Mutating a nanobody against a B12 binding domain-containing protein

Target, a B12 binding domain-containing protein: MLEIAQSNTPYNRQFQALLEEVHSYDRTELMSLLDKALSAWQNDEMLPSQLFSIMNSIDKSVDKVIQTYRNAQPVFICSFSPIITMGALLSKVFLKVRLFDVRLINITSPTDLGLLIKTISSNAPLAVIFSFSLFHFIEMVSAGIKDLLSLKTTYYAGGVAFNLKPEMKHLLPGVVFPLDLFNLVDLLEIQVNE

Starting nanobody, numbered sequentially rather than by an antibody scheme: EVQLQASGGGLVQAGGSLRLSCAASGSSFRILDMAWYRQSPGKERELVAKSFLKLKDYADSVKGRFTISNDAAKNTVDLQMNSLKPEDTAVYYCNAEYIDYRRPSGRPYNVWGQGTQVTVSS

Predicted structure:
């Protein structure tokens, strides 16, 4: 049974009205808007383009209301595309509304991975998060995993590639695979409090 | 834990009005949305009206007759029901989606009130 088309239109109208006032929302309201939009998308009540638009609006607005981050160390999110993907954007905004200092790093080649290793060494991030959409990039990171694991940080991974081939998680020993974004936040909070 | 207390139901003649009220109580929480549902005997529970931030949404069968309003400071939601019809007879339930600040992720939860009977006589 195909259920995709019927679920998205009414929720889009509801969110468009909320977006007219998004610049007036505080951080908790922005977090509520994001969480509601994510729930709608997961229940097939929203198109990916609609979620992308909402996330961009929240991302721009939240920068104006954040005063301090909960931790001095940044969180790196690795994008395997020169254009930000849905997974990377969602991870960024989800963590940002929760007061993590998020920085995006583009990785499209082994040279970029070498630069990542240097960047981790220089910045000592709280965590590095890989969002994989293509199996090729899992294999590329796997080839460098020994060097990555020698660095003092925690690695998390997820993304649609693992939904398609869960067995590929075995290529990334020492990497943690959160159940969802809420689980990721819980894990990061544990690190912050230690 | 968050609890919801609904009130304001009763018996009214067709064409009359009632106002339902629902108050959320608890510690360390923030309401994301509040809604009213209703259930007639032999039917599934259906959404009547929903309030999320400034968004108000209504079932087609009640548009123009019912008005949902909320007071964020008091964590309450009211449903003003005008021009009542016998088919509005049901148990009315309030529902809230909320964030529990004791949890670091802020994962939302749902909670239901006990319901209040509305009976519209012809």
């Amino acid at each position: 049974m195909l259920e995709i088309a019927q679920s998205n239109t009414p929720y889009n109208r509801q969110f468009q009205a909320l977006l007219e006032e998004v610049h007036s929302y505080d951080r908790t309201e922005l977090m509520s808007l994001l969480d509601k939009a994510l729930s709608a998308w997961q229940n097939d009540e929203m198109l990916p383009s609609q979620l992308f638009s909402i996330m961009n609006s929240i991302d721009k607005s939240v920068d104006k209301v954040i005063q301090t981050y909960r931790n001095a160390q940044p969180v790196f999110i690795c994008s395997f595309s020169p254009i930000i993907t849905m997974g990377a954007l969602l991870s960024k905004v989800f963590l940002k509304v929760r007061l993590f200092d998020v920085r995006l790093i583009n990785i499209t080649s082994p040279t970029d991975l070498g630069l990542l290793i240097k960047t981790i060494s220089s910045n000592a991030p709280l965590a590095v998060i890989f969002s994989f959409s293509l199996f090729h990039f899992i294999e590329m990171v796997s080839a460098g995993i020994k060097d990555l694991l020698s660095l003092k940080t925690t690695y998390y991974a997820g993304g649609v590639a693992f939904n398609l081939k869960p067995e590929m998680k075995h290529l990334l020993p020492g990497v943690v695979f959160p159940l969802d974004l809420f689980n990721l936040v819980d894990l990061l909070e544990i690190q912050v409090n230690e | 834990e968050v609890q919801l207390q609904a009130s304001g139901g009763g018996l009214v003649q067709a064409g009359g009005s009632l106002r339902l009220s629902c108050a959320a109580s608890g510690s360390s929480f923030r309401i994301l949305d509040m809604a009213w549902y209703r259930q007639s005997p032999g039917k599934e529970r259906e959404l009547v009206a929903k309030s999320f931030l400034k968004l108000k949404d209504y079932a087609d069968s009640v548009k123009g007759r019912f008005t949902i309003s909320n007071d964020a400071a008091k964590n309450t939601v009211d449903l003003q029901m005008n021009s009542l019809k016998p088919e509005d007879t049901a148990v009315y339930y309030c529902n809230a989606e909320y964030i529990d600040y004791r949890r670091p992720s802020g994962r939302p939860y749902n909670v239901w009130g006990q319901g209040t009977q509305v009976t519209v006589s012809s």

All structures and binding changes described here are computational predictions, not experimental observations.

1. How does the starting nanobody respond to Lys50→Gln + Asp57→Asn in CDR2? Result: Computed binding is about the same. Gln50 removes a positive charge near target Lys36 but makes little contact, while Asn57 keeps the hydrogen bond to target Gln14. Relieving the apparent repulsion brings no net gain in this pair, and the starting sequence remains the working design.

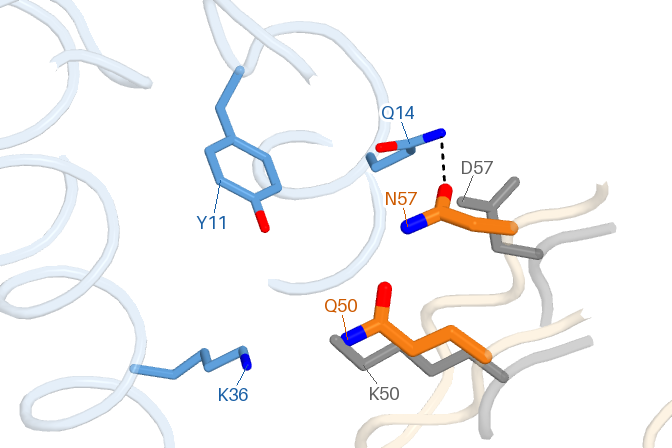
Lys50→Gln + Asp57→Asn near target Tyr11, Gln14 and Lys36, with old side chains gray, new ones orange and target residues blue. These views use one predicted model apiece and draw its polar contacts as dashes; some don't hold up in repeat predictions, and the text doesn't count them.

2. What does Lys54→Gly do in CDR2? Result: It is predicted to destabilize the complex. Lys54 lies against target Glu21 and forms a salt bridge with it. Glycine has neither the reach nor the charge, which may be why the model cannot place this candidate reliably.

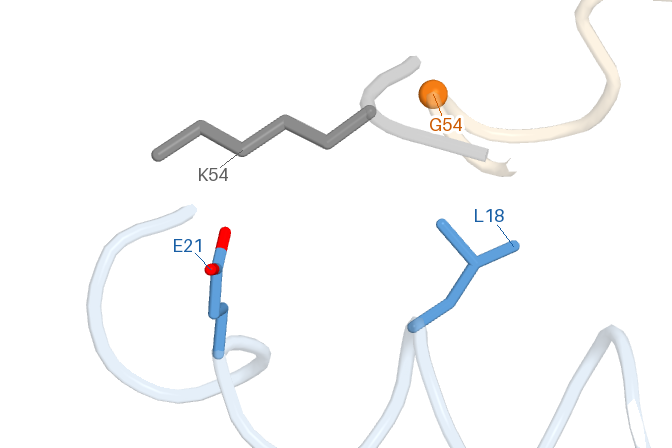
Lys54→Gly, overlaid on the earlier pose, with target Leu18 and Glu21.

3. How does Gly106→Asp in CDR3 compare? Result: It scores about level with the working design and is not kept. Gly106 only grazes the target, whereas Asp106 makes backbone hydrogen bonds to target Gln42 and Asp180. The pose shifts: binder Arg30 trades target Asp26 and Thr28 for Met31, Ser32 and Asp35, and binder Pro104 leaves target Glu189. Gains and losses may cancel.

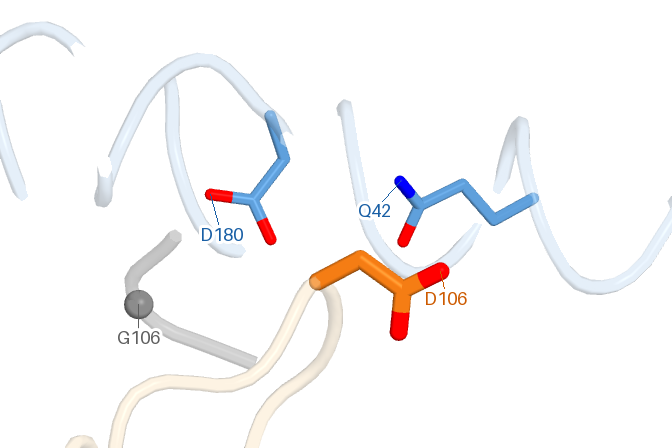
Gly106→Asp with target Gln42 and Asp180, the old binder overlaid on the new pose.

4. What follows from Lys54→Leu? Result: Computed binding goes down, and the pose is uncertain. Leucine offers hydrocarbon for packing but cannot pair with the charge of target Glu21, suggesting that bulk alone is not enough here.

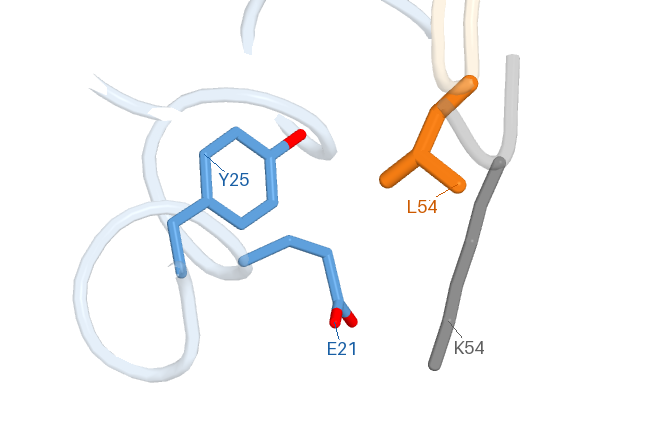
Lys54→Leu beside target Glu21 and Tyr25.

5. How does Phe52→Asp in CDR2 fare? Result: The candidate is less likely to bind, by the model. The phenylalanine ring rests on Leu18, Ser32 and Lys36 of the target's helices. No dependable pose emerges for aspartate, but a short, charged side chain probably forfeits that packing and is costly to bury.

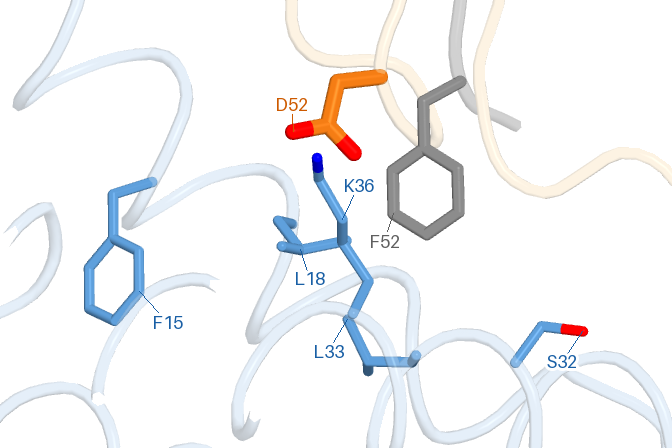
Phe52→Asp among target Phe15, Leu18, Ser32, Leu33 and Lys36.

6. What is the effect of Glu97→Gln in CDR3? Result: It is predicted to stabilize the complex and enters the working design. Glu97 forms a salt bridge with target Lys36, which the similarly sized but neutral glutamine hardly contacts. These contacts do not explain the gain.

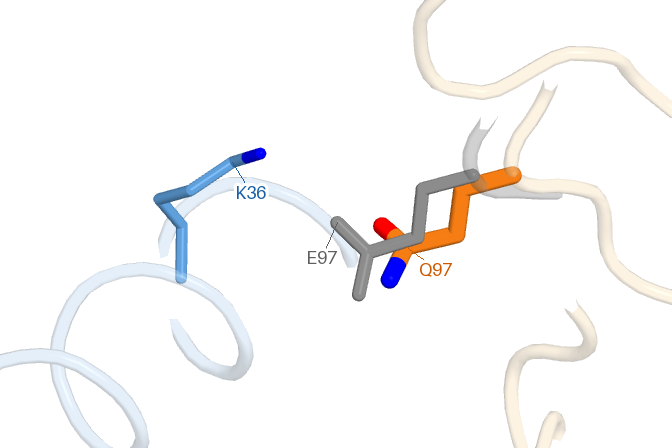
Glu97→Gln beside target Lys36.

7. What happens with Phe52→Leu + Arg107→Lys? Result: The candidate scores far below the working design and has no reliable pose. Leucine may cover target Leu18, Ser32 and Lys36 less fully than the ring does. In CDR3, lysine keeps the charge but may not reproduce arginine's salt bridge to target Asp180 and packing against Phe182. Either mutation, or both, could be responsible.

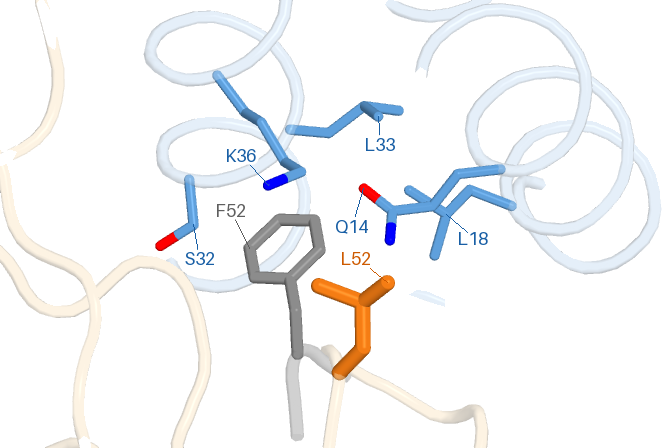
Phe52→Leu among target Gln14, Leu18, Ser32, Leu33 and Lys36.

8. Where does Leu55→Asp + Arg107→Ile lead? Result: Computed binding goes down sharply, leaving the arrangement unresolved. Aspartate puts a charge where Leu55 of CDR2 lies against target Gln14 and Leu18, and isoleucine cannot keep the salt bridge to target Asp180. Both are plausible costs, but their shares are unknown.

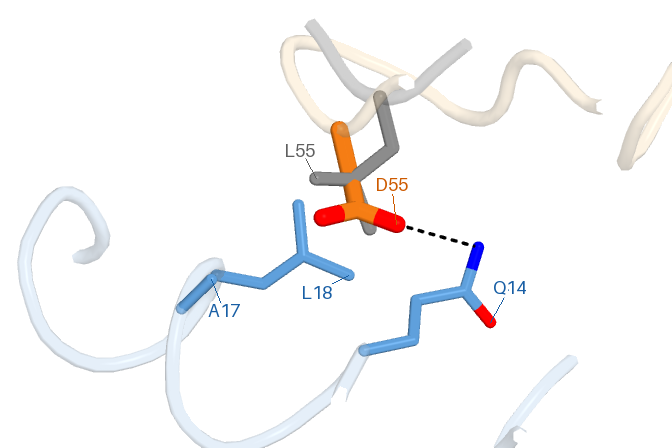
Leu55→Asp near target Gln14, Ala17 and Leu18.

9. How does Ile99→Tyr in CDR3 affect the complex? Result: It is computed to be strongly unfavorable. Ile99 only brushes target Thr28 and Met31, so lost contacts explain little. The larger ring might crowd the interface or disturb the loop, though there is no trustworthy pose to confirm this.

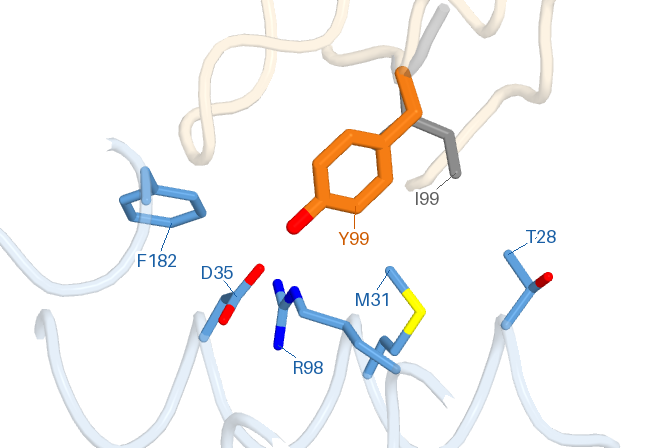
Ile99→Tyr, overlaid on the earlier pose, with target Thr28, Met31, Asp35, Arg98 and Phe182.

10. What does Lys54→Arg change? Result: Predicted binding holds roughly steady, and lysine stays. In the current working design, Lys54 simply rests against target Glu21. Arginine forms salt bridges with target Glu21 and Glu29, hydrogen bonds to Ser24 and lies against Tyr25. Losses elsewhere, including the bridge from binder Arg30 to target Glu29, may offset this. A long, positive side chain seems acceptable in either form.

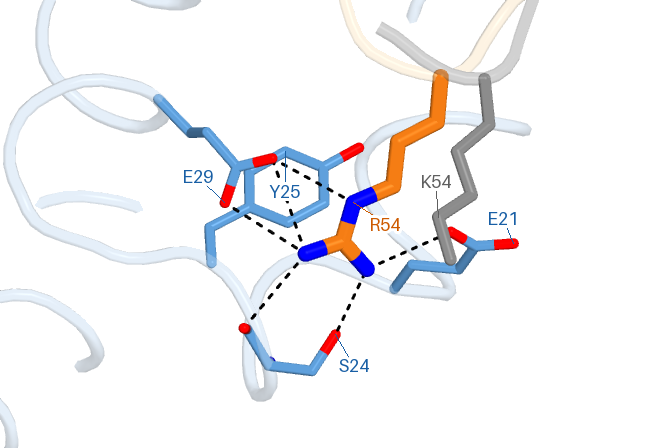
Lys54→Arg with target Glu21, Ser24, Tyr25 and Glu29.

11. How does Leu53→Thr + Asp57→Ala in CDR2 turn out? Result: By the model, this candidate is much less likely to bind, and its placement is uncertain. Leu53 nestles against target Leu18, Tyr25 and Glu29, while Asp57 now scarcely reaches target Gln14. Replacing leucine with the smaller, more polar threonine is the likelier cost, although neither mutation is tested alone.

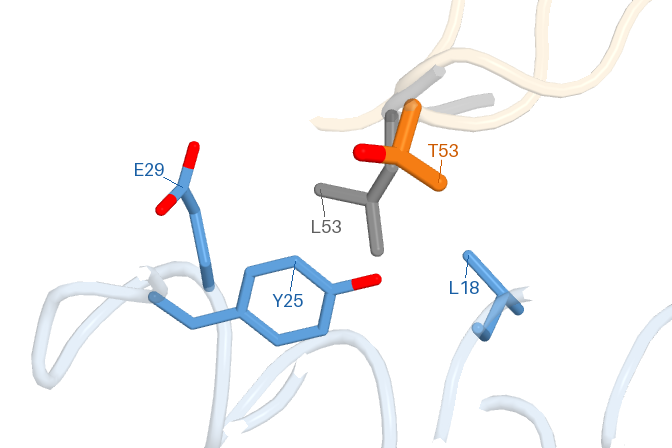
Leu53→Thr, overlaid on the earlier pose, with target Leu18, Tyr25 and Glu29.

12. What comes of Asp33→Leu in CDR1? Result: The mutation is computed to be unfavorable, and no clear pose is found. Asp33 forms a salt bridge with target Lys36. Leucine cannot, and with binder position 97 now neutral, it probably leaves that lysine without an acidic partner.

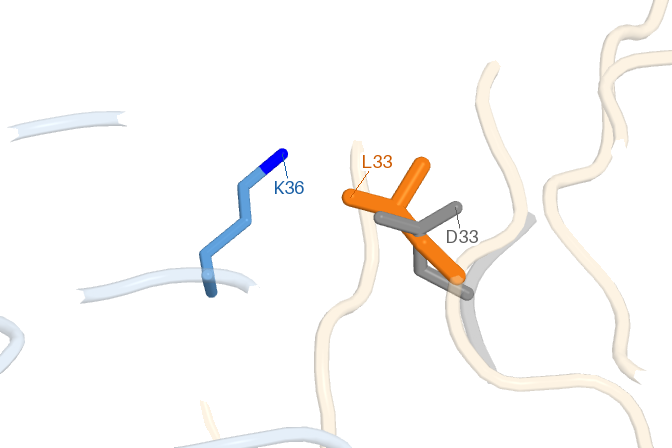
Asp33→Leu beside target Lys36.

13. How does Lys54→Tyr compare? Result: It scores below the working design, without a well-defined pose. An aromatic ring apparently cannot stand in for lysine against target Glu21. Taken with glycine, leucine and arginine, this suggests a preference for a flexible, positive side chain near this acidic patch.

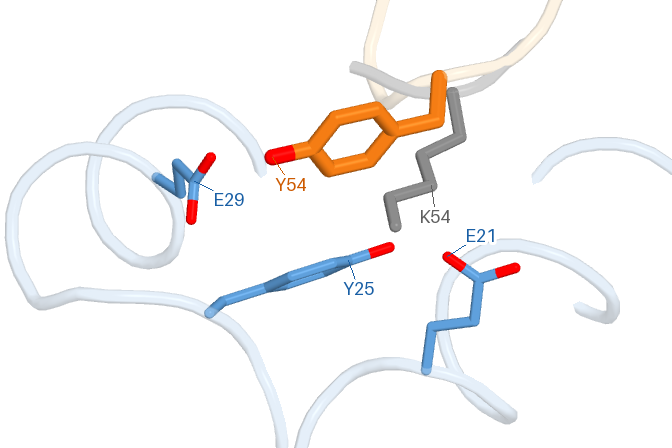
Lys54→Tyr, overlaid on the earlier pose, with target Glu21, Tyr25 and Glu29.

14. What is the outcome of Leu55→Met + Gln97→Glu? Result: Computed binding is essentially unchanged, and the pair is not adopted. Met55 keeps contact with target Gln14 and exchanges Leu18 for Tyr11 and Phe15. Glu97 regains its salt bridge to target Lys36 and hydrogen bonds to Ser39. As the pose shifts, however, binder Arg30 loses both salt bridges and binder Phe52 leaves target Leu18, possibly balancing the gains.

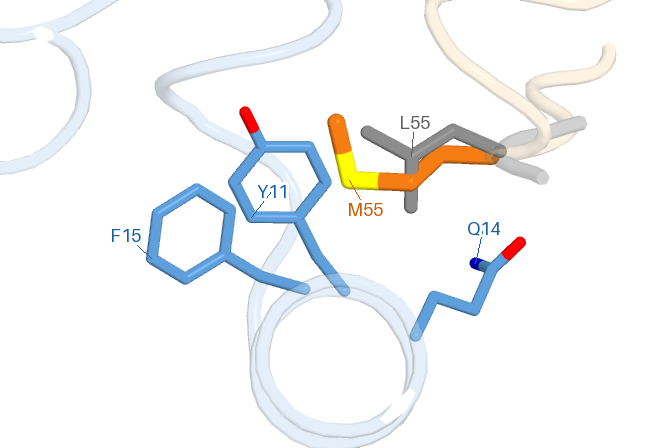
Leu55→Met with target Tyr11, Gln14 and Phe15, the old binder overlaid on the new pose.

15. What does Arg30→Leu do in CDR1? Result: It is predicted to destabilize the complex severely. Arg30 forms salt bridges with target Asp26 and Glu29 and leans on Thr28. The model cannot settle on a pose for the candidate, plausibly because leucine has no charge to offer these acidic residues.

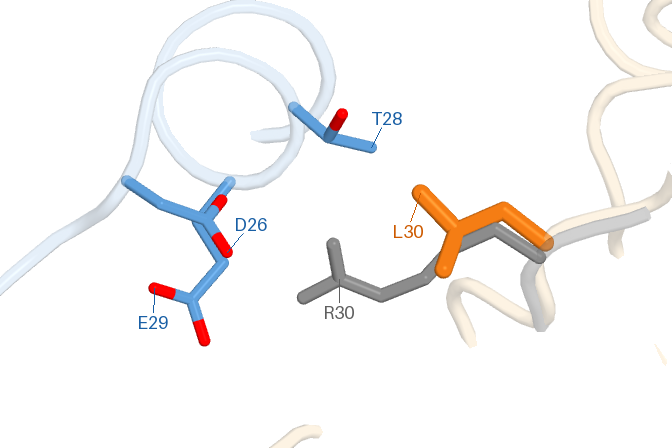
Arg30→Leu, overlaid on the earlier pose, with target Asp26, Thr28 and Glu29.

16. How does Gly106→Leu fare? Result: Computed binding goes up, and the mutation joins Gln97 in the working design. Where glycine makes almost no contact, leucine presses against target Gln42 and Phe182. The pose shifts, moving binder Arg30 from target Asp26, Thr28 and Glu29 to Met31, Ser32 and Asp35. Aspartate at 106 produces a similar move without a gain, so the added nonpolar packing is the likelier explanation.

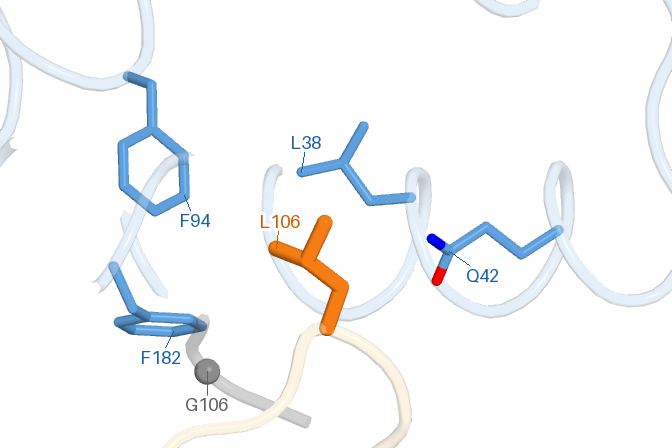
Gly106→Leu with target Leu38, Gln42, Phe94 and Phe182, the old binder overlaid on the new pose.

17. What happens with Asp33→Glu + Pro108→Gly? Result: The candidate scores above the working design and replaces it. The longer Glu33 keeps the salt bridge to target Lys36 and also lies against it, while Gly108 gives up most of proline's contact with target Ser39. Binder Gln97 and the backbone of binder Arg107 gain hydrogen bonds to that serine, and binder Tyr101 meets target Phe182. Extra reach or a more flexible CDR3 could each contribute, so neither mutation can be credited alone.

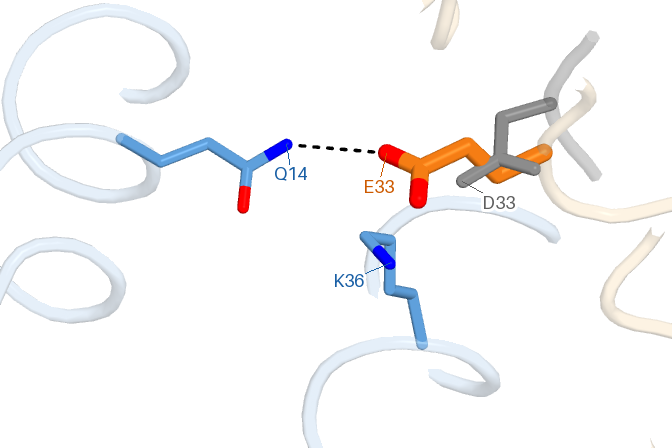
Asp33→Glu near target Gln14 and Lys36.

18. What is the effect of Arg107→Gly? Result: It is computed to be unfavorable. Arg107 now lies along target Gln42 and Asn43, hydrogen bonding to both and to Ser39. Glycine makes only a backbone hydrogen bond to target Gln42. Binder Tyr101 also loses target Phe182 and binder Leu106 loses target Gln42, suggesting that arginine helps hold the surrounding loop in place.

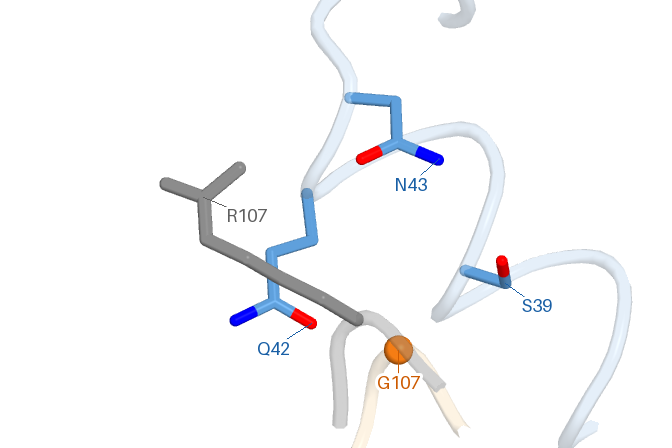
Arg107→Gly with target Ser39, Gln42 and Asn43.

The best design is candidate 17, which carries Asp33→Glu + Glu97→Gln + Gly106→Leu + Pro108→Gly. It scores far above the starting nanobody, and its interface is predicted with confidence.

Final sequence: EVQLQASGGGLVQAGGSLRLSCAASGSSFRILEMAWYRQSPGKERELVAKSFLKLKDYADSVKGRFTISNDAAKNTVDLQMNSLKPEDTAVYYCNAQYIDYRRPSLRGYNVWGQGTQVTVSS

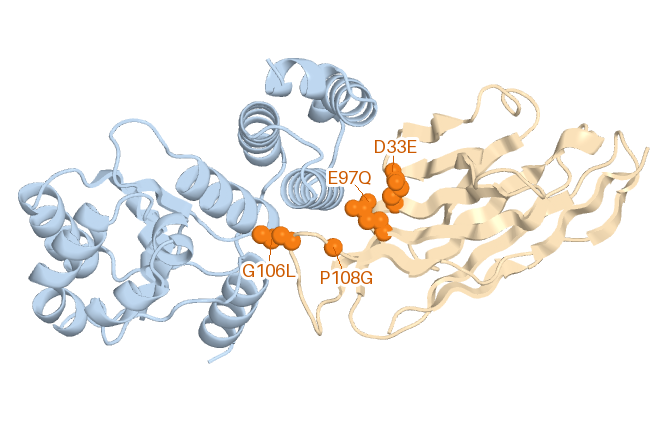
The whole final complex, with the target pale blue, the binder pale orange and side chains that differ from the start as orange spheres.

Against this target, the predictions favor two nonpolar patches on the binder. In CDR2, aromatic Phe52 with Leu53 and Leu55 covers the helical surface around target Leu18. In CDR3, Leu106 sits against target Gln42, Leu181 and Phe182, with binder Ile99, Tyr101 and Pro104 gathered around the same phenylalanine.

Around these patches, the model prefers specific polar partners: binder Arg30 for target Ser32 and Asp35, an acid at binder position 33 for target Lys36, neutral binder Gln97 for target Lys36 and Ser39, and binder Arg107 for target Gln42 and Asn43. Binder Glu33 and Gly108 are supported only as a pair. Binder position 54 suits lysine or arginine, with the final lysine meeting target Ser24 and Tyr25.

The predictions argue against removing the binder's charges at 30, 33, 54 or 107, putting aspartate at 52, or enlarging 99 to tyrosine. Small polar residues at 53 and 55 also look risky, though that evidence comes from paired mutations. An added salt bridge or hydrogen bond does not by itself raise computed binding, so each is best weighed against the contacts lost elsewhere.